# Fitting an antibody to a helix-turn-helix regulator

How can an antibody cover exposed aromatic and aliphatic side chains while accommodating the lysines and arginines among them? Nonpolar groups favor burial, whereas charges need water or a polar partner. That is the problem at this site on a helix-turn-helix transcriptional regulator from Weissella confusa.

Target: MGLRELRKARRLTQRQVADRLGIPQNTLSRYESGKRNAVDFAHVYKLSKFYNVAPGEINPKYSDLEGK

Starting antibody Fv: VH: EVQLVESGPALVKPTQTLTLTCSFSGFSLTSSTETISWIRQPPGKALEWLALIFWTRSFDYITYSSSLKTRLTISKDTSKSQVVLTMTNMDPVDTATYYCARDYFDPENQGFGFDLWGRGTLVTVSS VL: QPVLTQPPSASGTPGQRVTISCSGSSSKIGLLYVSWYQQVPGTAPKLLIYGNNNRPSGVPDRFSGSKSATSASLAISGLQSEDEADYYCAAEDLSSTTPLVFGGGTKLTVL

Predicted complex (target, then binder):
């Protein structure tokens, strides 16, 4: 997981990302620290689209299981 | 190959409900993550985004143009490889060519863009 | 309610460079992905530029995209007669209740 690393690679603050996505900053902080999983479907979609990563990188629950 | 095809009535009377189907092939609704949008274009006018559906194995995410959201419903039918749009209470100003388009997520095609469009279907709303 | 503004028309002669602008109503365009589309009359739009400045396979390198904090631009160098078409920008604003928006379009005439 690397939501914090993805954000820092783009040189953005949590507030900047939160404002761009319409997600509360404290919620984003908890997603990044691992204290809260991103299970809100809108948040998973927004983070996936913003960082251009698969939903499974946002929350492993949404990982594709095709390997089975 | 990967294709999108719109289908639906060419003529609709005012107040009727329009149902449009986007049929697609070359990717799976059950094993891939995709975003399909509906976009319309009145004759001689600009493109207007209407709705999207984003799906994963576990959930779907749907959103609509705020000005039209009370009239629109988008859904998918994975068994038929289709995305369906309904639009209620049609009016002559809704006459347009309606497109479905893919905003495909792929590490090799990063970034936002509708990389695949159907040919469009003209819907005329007239008495 | 973001608005993307394009000039309604543009023109050039063969071989020239033409630039089409796309400006947002706010400073947010600098953080958004912008894409550009070519539409020949009677056909579906075709993607020219995605992710601000990337060309998909099959798009000639005379098409290029750029973006600043307040606007995006499509440049067409070595203008050719077949470039006569309508051109649209689009952006996704994930904070908005209408997250996807197109510009009003630019009709390019090749003189």
């Amino acid at each position: 997981m690397g939501l914090r690393e993805l954000r820092k690679a783009r040189r953005l603050t949590q507030r900047q990302v939160a404002d761009r996505l319409g997600i509360p900053q404290n919620t984003l902080s908890r997603y990044e620290s691992g204290k809260r999983n991103a299970v809100d479907f809108a948040h998973v979609y927004k983070l996936s689209k913003f960082y251009n990563v698969a939903p499974g990188e946002i929350n492993p629950k949404y990982s594709d299981l095709e390997g089975k | 190959e990967v294709q999108l095809v719109e289908s639906g009535p060419a003529l609709v009377k005012p107040t009727q409900t329009l149902t449009l189907t986007c049929s697609f092939s070359g990717f799976s609704l059950t094993s891939s993550t995709e975003t399909i949008s509906w976009i319309r274009q009145p004759p001689g006018k600009a493109l207007e985004w209407l709705a999207l559906i984003f799906w994963t194995r576990s959930f779907d995410y749907i959103t609509y143009s705020s000005s039209l959201k009370t009239r629109l419903t988008i859904s998918k039918d994975t068994s038929k490889s289709q995305v369906v749009l309904t639009m209620t209470n049609m009016d002559p100003v809704d006459t347009a060519t309606y497109y479905c388009a893919r905003d495909y997520f792929d590490p090799e095609n990063q970034g936002f863009g509708f990389d695949l469009w159907g040919r469009g279907t003209l819907v005329t709303v007239s008495s | 309610q973001p608005v993307l503004t394009q000039p309604p028309s543009a023109s050039g002669t063969p071989g020239q460079r033409v630039t089409i602008s796309c400006s947002g109503s706010s400073s947010k365009i600098g953080l958004l992905y912008v894409s550009w589309y070519q539409q020949v009359p009677g056909t579906a739009p075709k993607l020219l530029i995605y992710g601000n400045n990337n060309r998909p396979s099959g798009v000639p390198d005379r098409f290029s995209g750029s973006k600043s904090a307040t606007s995006a631009s499509l440049a067409i160098s070595g203008l050719q007669s077949e470039d006569e078409a309508d051109y649209y920008c689009a952006a996704e604003d994930l904070s908005s209740t209408t997250p996807l928006v197109f510009g009003g379009g630019t009709k390019l005439t090749v003189l």

Numbering is sequential along each chain. Every structure and outcome here reflects a prediction model's view of the interface, not a laboratory measurement. Each mutant is built on and compared with the baseline, the best design so far.

## Light-chain CDR1

Problem: Light-chain K28 and L32 make no steady contact with the target. What does K28N/L32G do?

Solution: Predicted binding is greatly reduced, and the starting design remains the baseline. The mutant cannot be placed reliably on the target, so contacts offer no explanation. Glycine may loosen the loop, but neither mutation is tested alone.

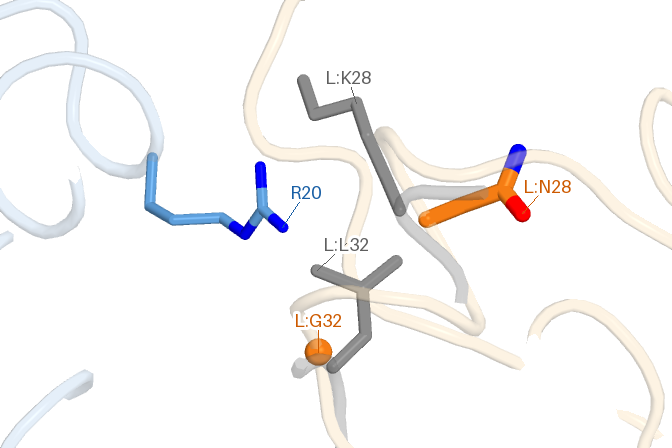
Light-chain K28N/L32G overlaid on the baseline pose near target R20, with old side chains gray, new ones orange and target residues blue. Dashes in these pictures mark polar contacts in a single prediction; the text counts only contacts that most of the models share.

Problem: Light-chain L31 only grazes target R20. How does L31R fare?

Solution: Predicted binding is improved, and L31R joins the baseline. The arginine lies against target R20 despite their like charges. Elsewhere, heavy-chain Y61 reaches target F41, and heavy-chain D106 gains a backbone hydrogen bond to target N52. These gains may outweigh the repulsion.

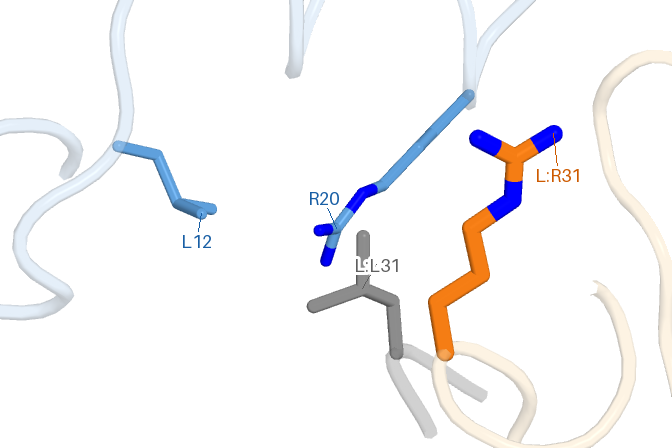
Light-chain L31R with target L12 and R20.

## The heavy-chain loops

Problem: Heavy-chain S58 rests against target Y62. What follows from S58M?

Solution: The mutation is predicted to weaken binding, so serine stays. Methionine also meets target Y62, leaving the loss unexplained by contacts. A long, flexible side chain may cost more to hold still without finding another partner.

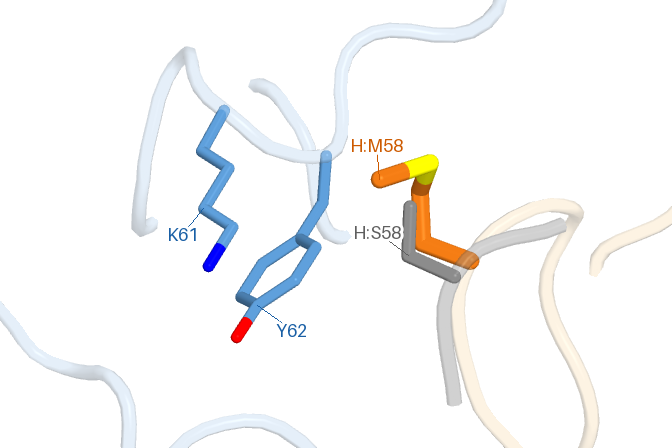
Heavy-chain S58M with target K61 and Y62.

Problem: Heavy-chain T33 touches target P55, and heavy-chain F105 lies on target N52 and V53. What about T33Y/F105W?

Solution: This pair is predicted to strengthen binding, and both mutations are carried forward. The tyrosine covers target A54 as well as P55, while the tryptophan sits against target Y45, S48 and K49. Broader aromatic surfaces plausibly bury more of the helix and adjoining loop, though each mutation's share is unknown.

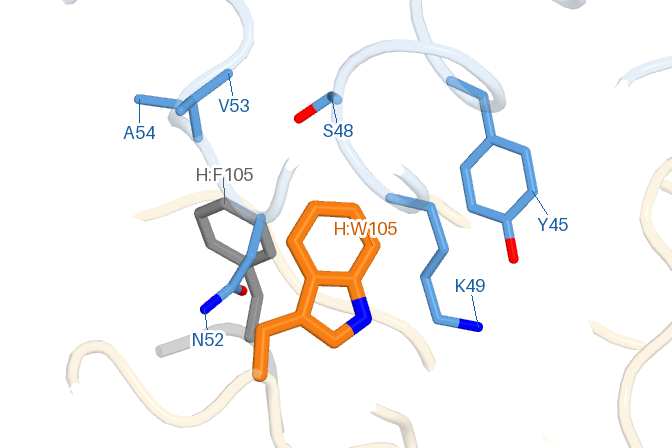
Heavy-chain F105W with target Y45, S48, K49, N52, V53 and A54.

Problem: Heavy-chain F54 spans target Y45 and P55. What is the effect of F54M?

Solution: Predicted binding is sharply reduced, and phenylalanine is retained. Methionine keeps target Y45 but loses P55, and light-chain L94 slips off target K49. New contacts elsewhere with target N52 and Y45 do not compensate. A flat, rigid ring probably bridges the tyrosine and proline better than a flexible chain.

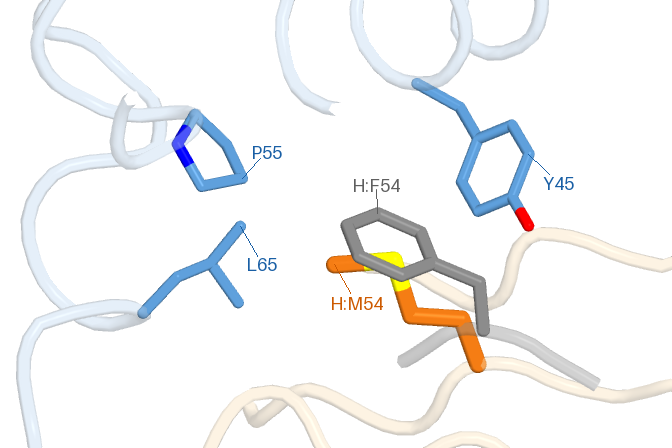
Heavy-chain F54M with target Y45, P55 and L65.

Problem: Heavy-chain Q110 brushes target R10, F50, Y51 and N52. What happens with Q110N?

Solution: Predicted binding is reduced, so glutamine remains. The shorter amide skims only target N52, and heavy-chain N109 loses its backbone hydrogen bond to that residue, although light-chain E92 gains a hydrogen bond to target Y45. Glutamine's reach may help seat the loop.

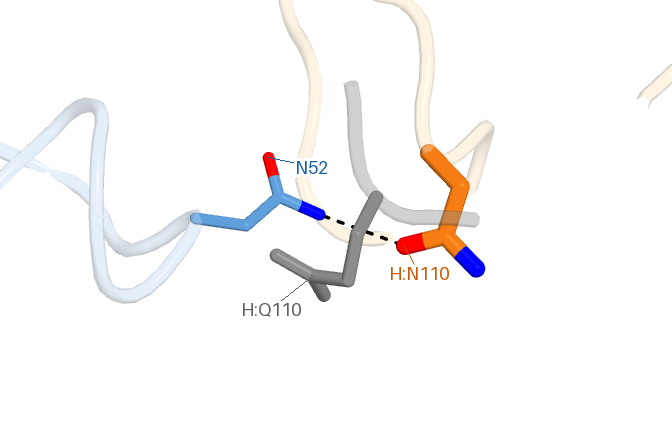
Heavy-chain Q110N near target N52, with the baseline overlaid on the mutant's pose.

Problem: Heavy-chain F112 has marginal contact with target K49. How does F112W compare?

Solution: It is predicted to weaken binding greatly and is dropped. Tryptophan hydrogen-bonds to target S48 and presses on S48, K49 and P55, but the pose shifts. Heavy-chain Y33 and L52 gain contacts, while heavy-chain Y33, S58 and F59 lose target A54, Y62 and V44, respectively. The larger ring seems to win its contacts at the expense of the wider fit.

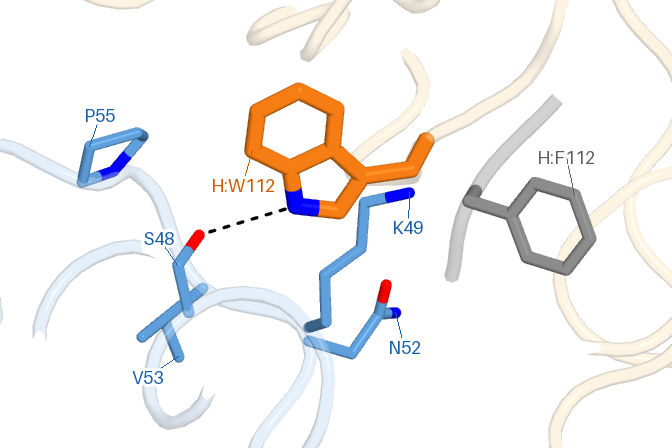
Heavy-chain F112W near target S48, K49 and P55, with the baseline overlaid on the mutant's pose.

## Heavy-chain CDR2 and light-chain CDR3

Problem: Heavy-chain F59 nestles among target F41, V44 and Y62, while light-chain D93 grazes target R20. What does F59L/D93N do?

Solution: Predicted binding is much reduced, and neither mutation is kept. Leucine retains target F41 and Y62 but misses V44. The asparagine still grazes target R20, and light-chain S95 gains contact with target L21. Poorer filling of the nonpolar patch could be responsible, as could the lost negative charge.

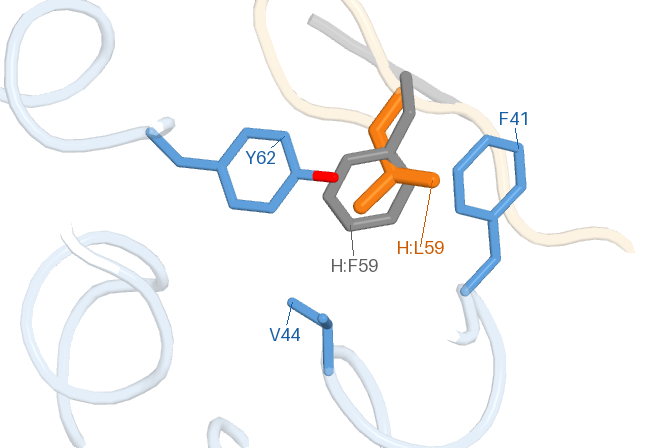
Heavy-chain F59L with target F41, V44 and Y62.

Problem: Light-chain L94 sits among target L21, K46, K49 and F50, with a backbone hydrogen bond to K46. What comes of L94V?

Solution: Predicted binding is severely reduced, so leucine stays. No dependable pose emerges. Valine is shorter and branches nearer the backbone, so it probably cannot fill a recess lined by nonpolar side chains and the hydrocarbon stems of lysines.

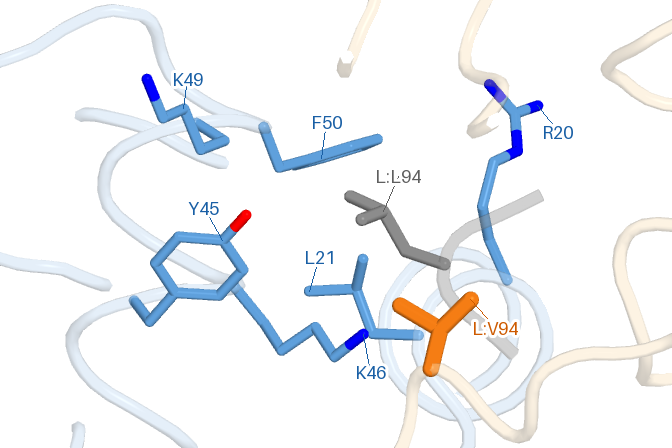
Light-chain L94V with target L21, K46, K49 and F50.

Problem: Heavy-chain R57 hydrogen-bonds to the backbone of target E66. How does R57L fare?

Solution: Predicted binding is essentially unchanged, and the baseline keeps arginine. Leucine leans on target L65 instead, suggesting that a nonpolar contact can stand in for the hydrogen bond near the target's tail.

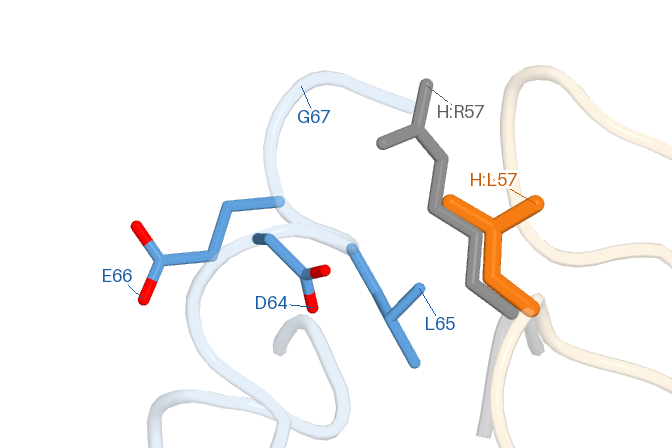
Heavy-chain R57L with target D64, L65, E66 and G67.

## Heavy-chain CDR3 and CDR1

Problem: Heavy-chain D103 forms a salt bridge with target K49, and heavy-chain Q110 lightly touches target R10, F50, Y51 and N52. What about D103N/Q110H?

Solution: The pair is predicted to weaken binding substantially and is discarded. The mutant has no trustworthy pose. Neutral asparagine cannot preserve the salt bridge, a plausible cause, but histidine may contribute, since heavy-chain Q110N alone is also unfavorable.

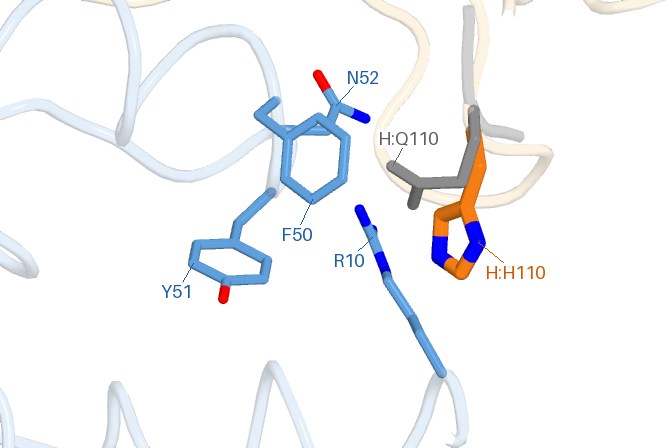
Heavy-chain Q110H overlaid on the baseline pose near target R10, F50, Y51 and N52.

Problem: Heavy-chain Y33 covers target A54 and P55. What does Y33N change?

Solution: Predicted binding is reduced, and tyrosine stays. Asparagine scarcely reaches either target residue. A small polar amide is probably a poorer cover than an aromatic ring for alanine and proline.

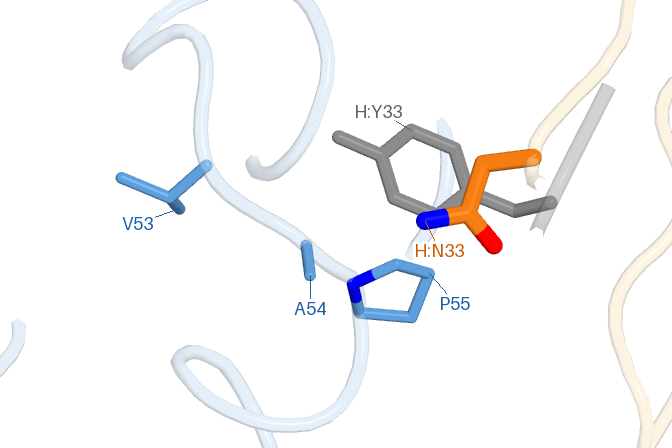
Heavy-chain Y33N with target V53, A54 and P55.

Problem: Heavy-chain D106 makes a backbone hydrogen bond to target N52. What is the result of D106H?

Solution: With histidine, predicted binding is about unchanged, and aspartate remains in the baseline. The hydrogen bond persists, presumably because a backbone interaction depends little on this side chain.

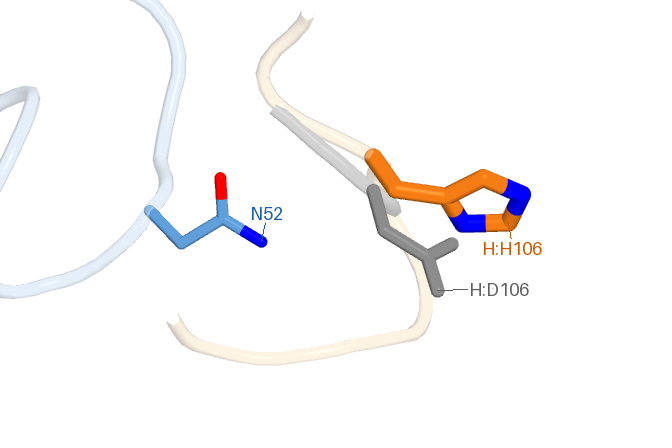
Heavy-chain D106H with target N52.

## Around the target helix bearing F41 and Y45

Problem: Heavy-chain F59 contacts target F41, V44 and Y62. How does F59M compare?

Solution: This mutation is predicted to weaken binding and is left behind. Methionine holds only target F41, and heavy-chain S58 loses target Y62, although heavy-chain F54 and T56 gain target F41 and heavy-chain L52 gains target Y45. Both leucine and methionine miss target V44, suggesting that the patch suits the breadth of a phenyl ring.

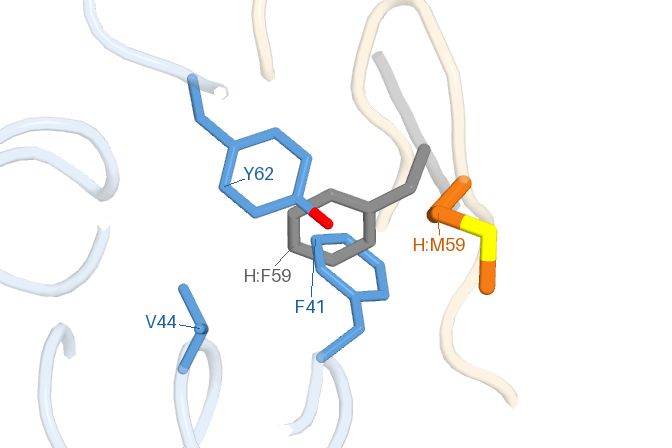
Heavy-chain F59M with target F41, V44 and Y62.

Problem: Heavy-chain N109 has a backbone hydrogen bond to target N52. Light-chain L94 has one to target K46 and lies against L21, K46, K49 and F50. What follows from N109L/L94N?

Solution: Predicted binding is greatly reduced, and the baseline stands. Heavy-chain L109 has no lasting target contact. Light-chain N94 keeps target L21 and K46 but loses K49, F50 and the hydrogen bond. An amide probably suits this recess poorly, though either mutation could drive the loss.

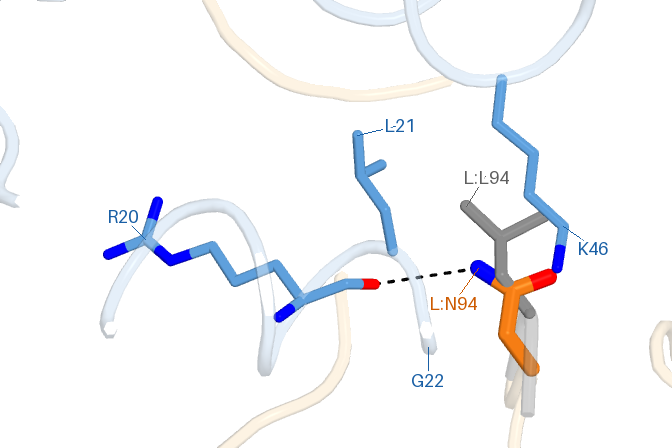
Light-chain L94N near target R20, L21, G22 and K46, with the baseline overlaid on the mutant's pose.

Problem: Heavy-chain Y61 lies along target F41, A42 and Y45, while light-chain L94 occupies its recess between target L21, K46, K49 and F50. What does Y61H/L94V do?

Solution: It is predicted to weaken binding sharply, and neither mutation is adopted. No reliable pose is found. Light-chain L94V alone causes a large loss, so this mutant says little about the histidine.

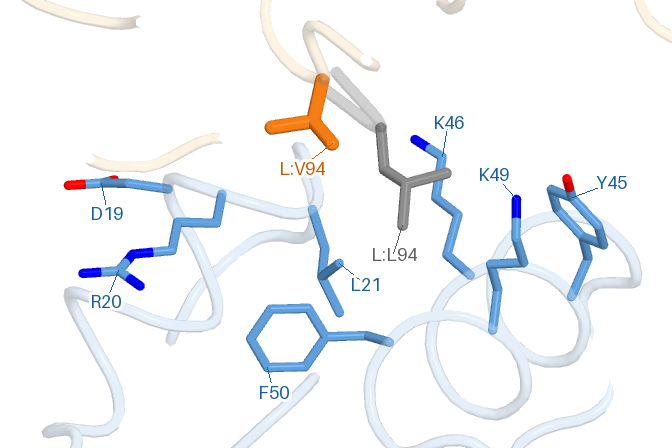
Light-chain L94V overlaid on the baseline pose near target L21, K46, K49 and F50.

Problem: Heavy-chain L52 only just reaches target Y45. What happens with L52Y?

Solution: Predicted binding is far lower, so the baseline keeps leucine. The pose is too uncertain for contacts to explain why. One possibility is that tyrosine's hydroxyl finds neither room nor a hydrogen-bond partner.

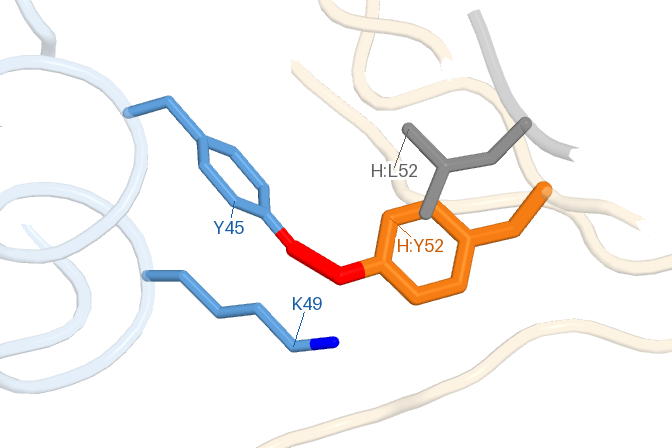
Heavy-chain L52Y with target Y45 and K49.

Problem: Heavy-chain S31 has no steady target contact, and heavy-chain L52 skims target Y45. How does S31T/L52F fare?

Solution: Predicted binding is improved, and both mutations enter the baseline. Threonine makes no steady contact either, while phenylalanine settles against target Y45. Heavy-chain Q110 closes on target N52, and light-chain E92 hydrogen-bonds to target Y45. Aromatic packing without tyrosine's hydroxyl is a plausible explanation, but a contribution from threonine cannot be excluded.

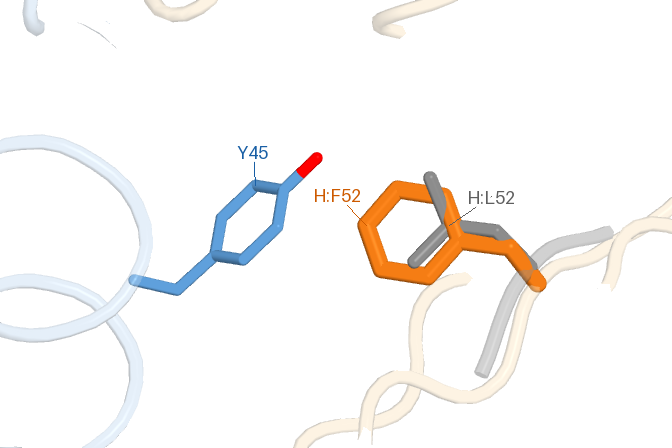
Heavy-chain L52F with target Y45.

## The whole interface

The best design combines heavy-chain S31T/T33Y/L52F/F105W with light-chain L31R. Its predicted binding is greatly improved over the start, and its interface is modelled with moderate confidence.

Final design: VH: EVQLVESGPALVKPTQTLTLTCSFSGFSLTTSYETISWIRQPPGKALEWLAFIFWTRSFDYITYSSSLKTRLTISKDTSKSQVVLTMTNMDPVDTATYYCARDYWDPENQGFGFDLWGRGTLVTVSS VL: QPVLTQPPSASGTPGQRVTISCSGSSSKIGRLYVSWYQQVPGTAPKLLIYGNNNRPSGVPDRFSGSKSATSASLAISGLQSEDEADYYCAAEDLSSTTPLVFGGGTKLTVL

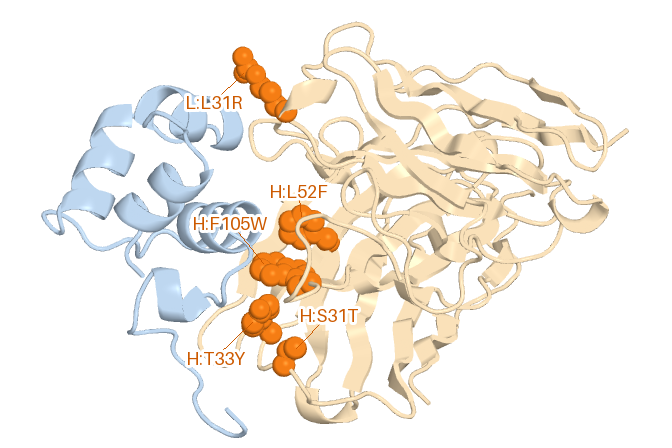
The final complex, with the target pale blue, the antibody pale orange and side chains that differ from the start as orange spheres.

The predictions favor aromatic cover for the target's nonpolar surface. Heavy-chain F52, F54, Y61 and W105 gather around target Y45, heavy-chain Y33 and F54 cover target P55, and heavy-chain F59 spans target F41, V44 and Y62. Single mutations support the rings at heavy-chain 33, 54 and 59, while evidence for the others comes from pairs. Leucine is favored at light-chain 94, beside target L21 and F50.

The favored design also supplies polar partners. Heavy-chain D103 and light-chain E92 form salt bridges with target K49, heavy-chain Q110 reaches target R10 and N52, and backbone hydrogen bonds engage target R20, K46 and N52. Light-chain R31 is accommodated beside target R20, and heavy-chain 57 and 106 each tolerate the replacement tried.

The predictions argue against smaller or more flexible side chains at heavy-chain 33, 54 and 59, shorter ones at heavy-chain 110 or light-chain 94, and possibly the removal of acids near the target's positive charges. They also disfavor tyrosine at heavy-chain 52 and tryptophan at heavy-chain 112: a larger side chain appears to help only where it fits without disturbing the surrounding contacts.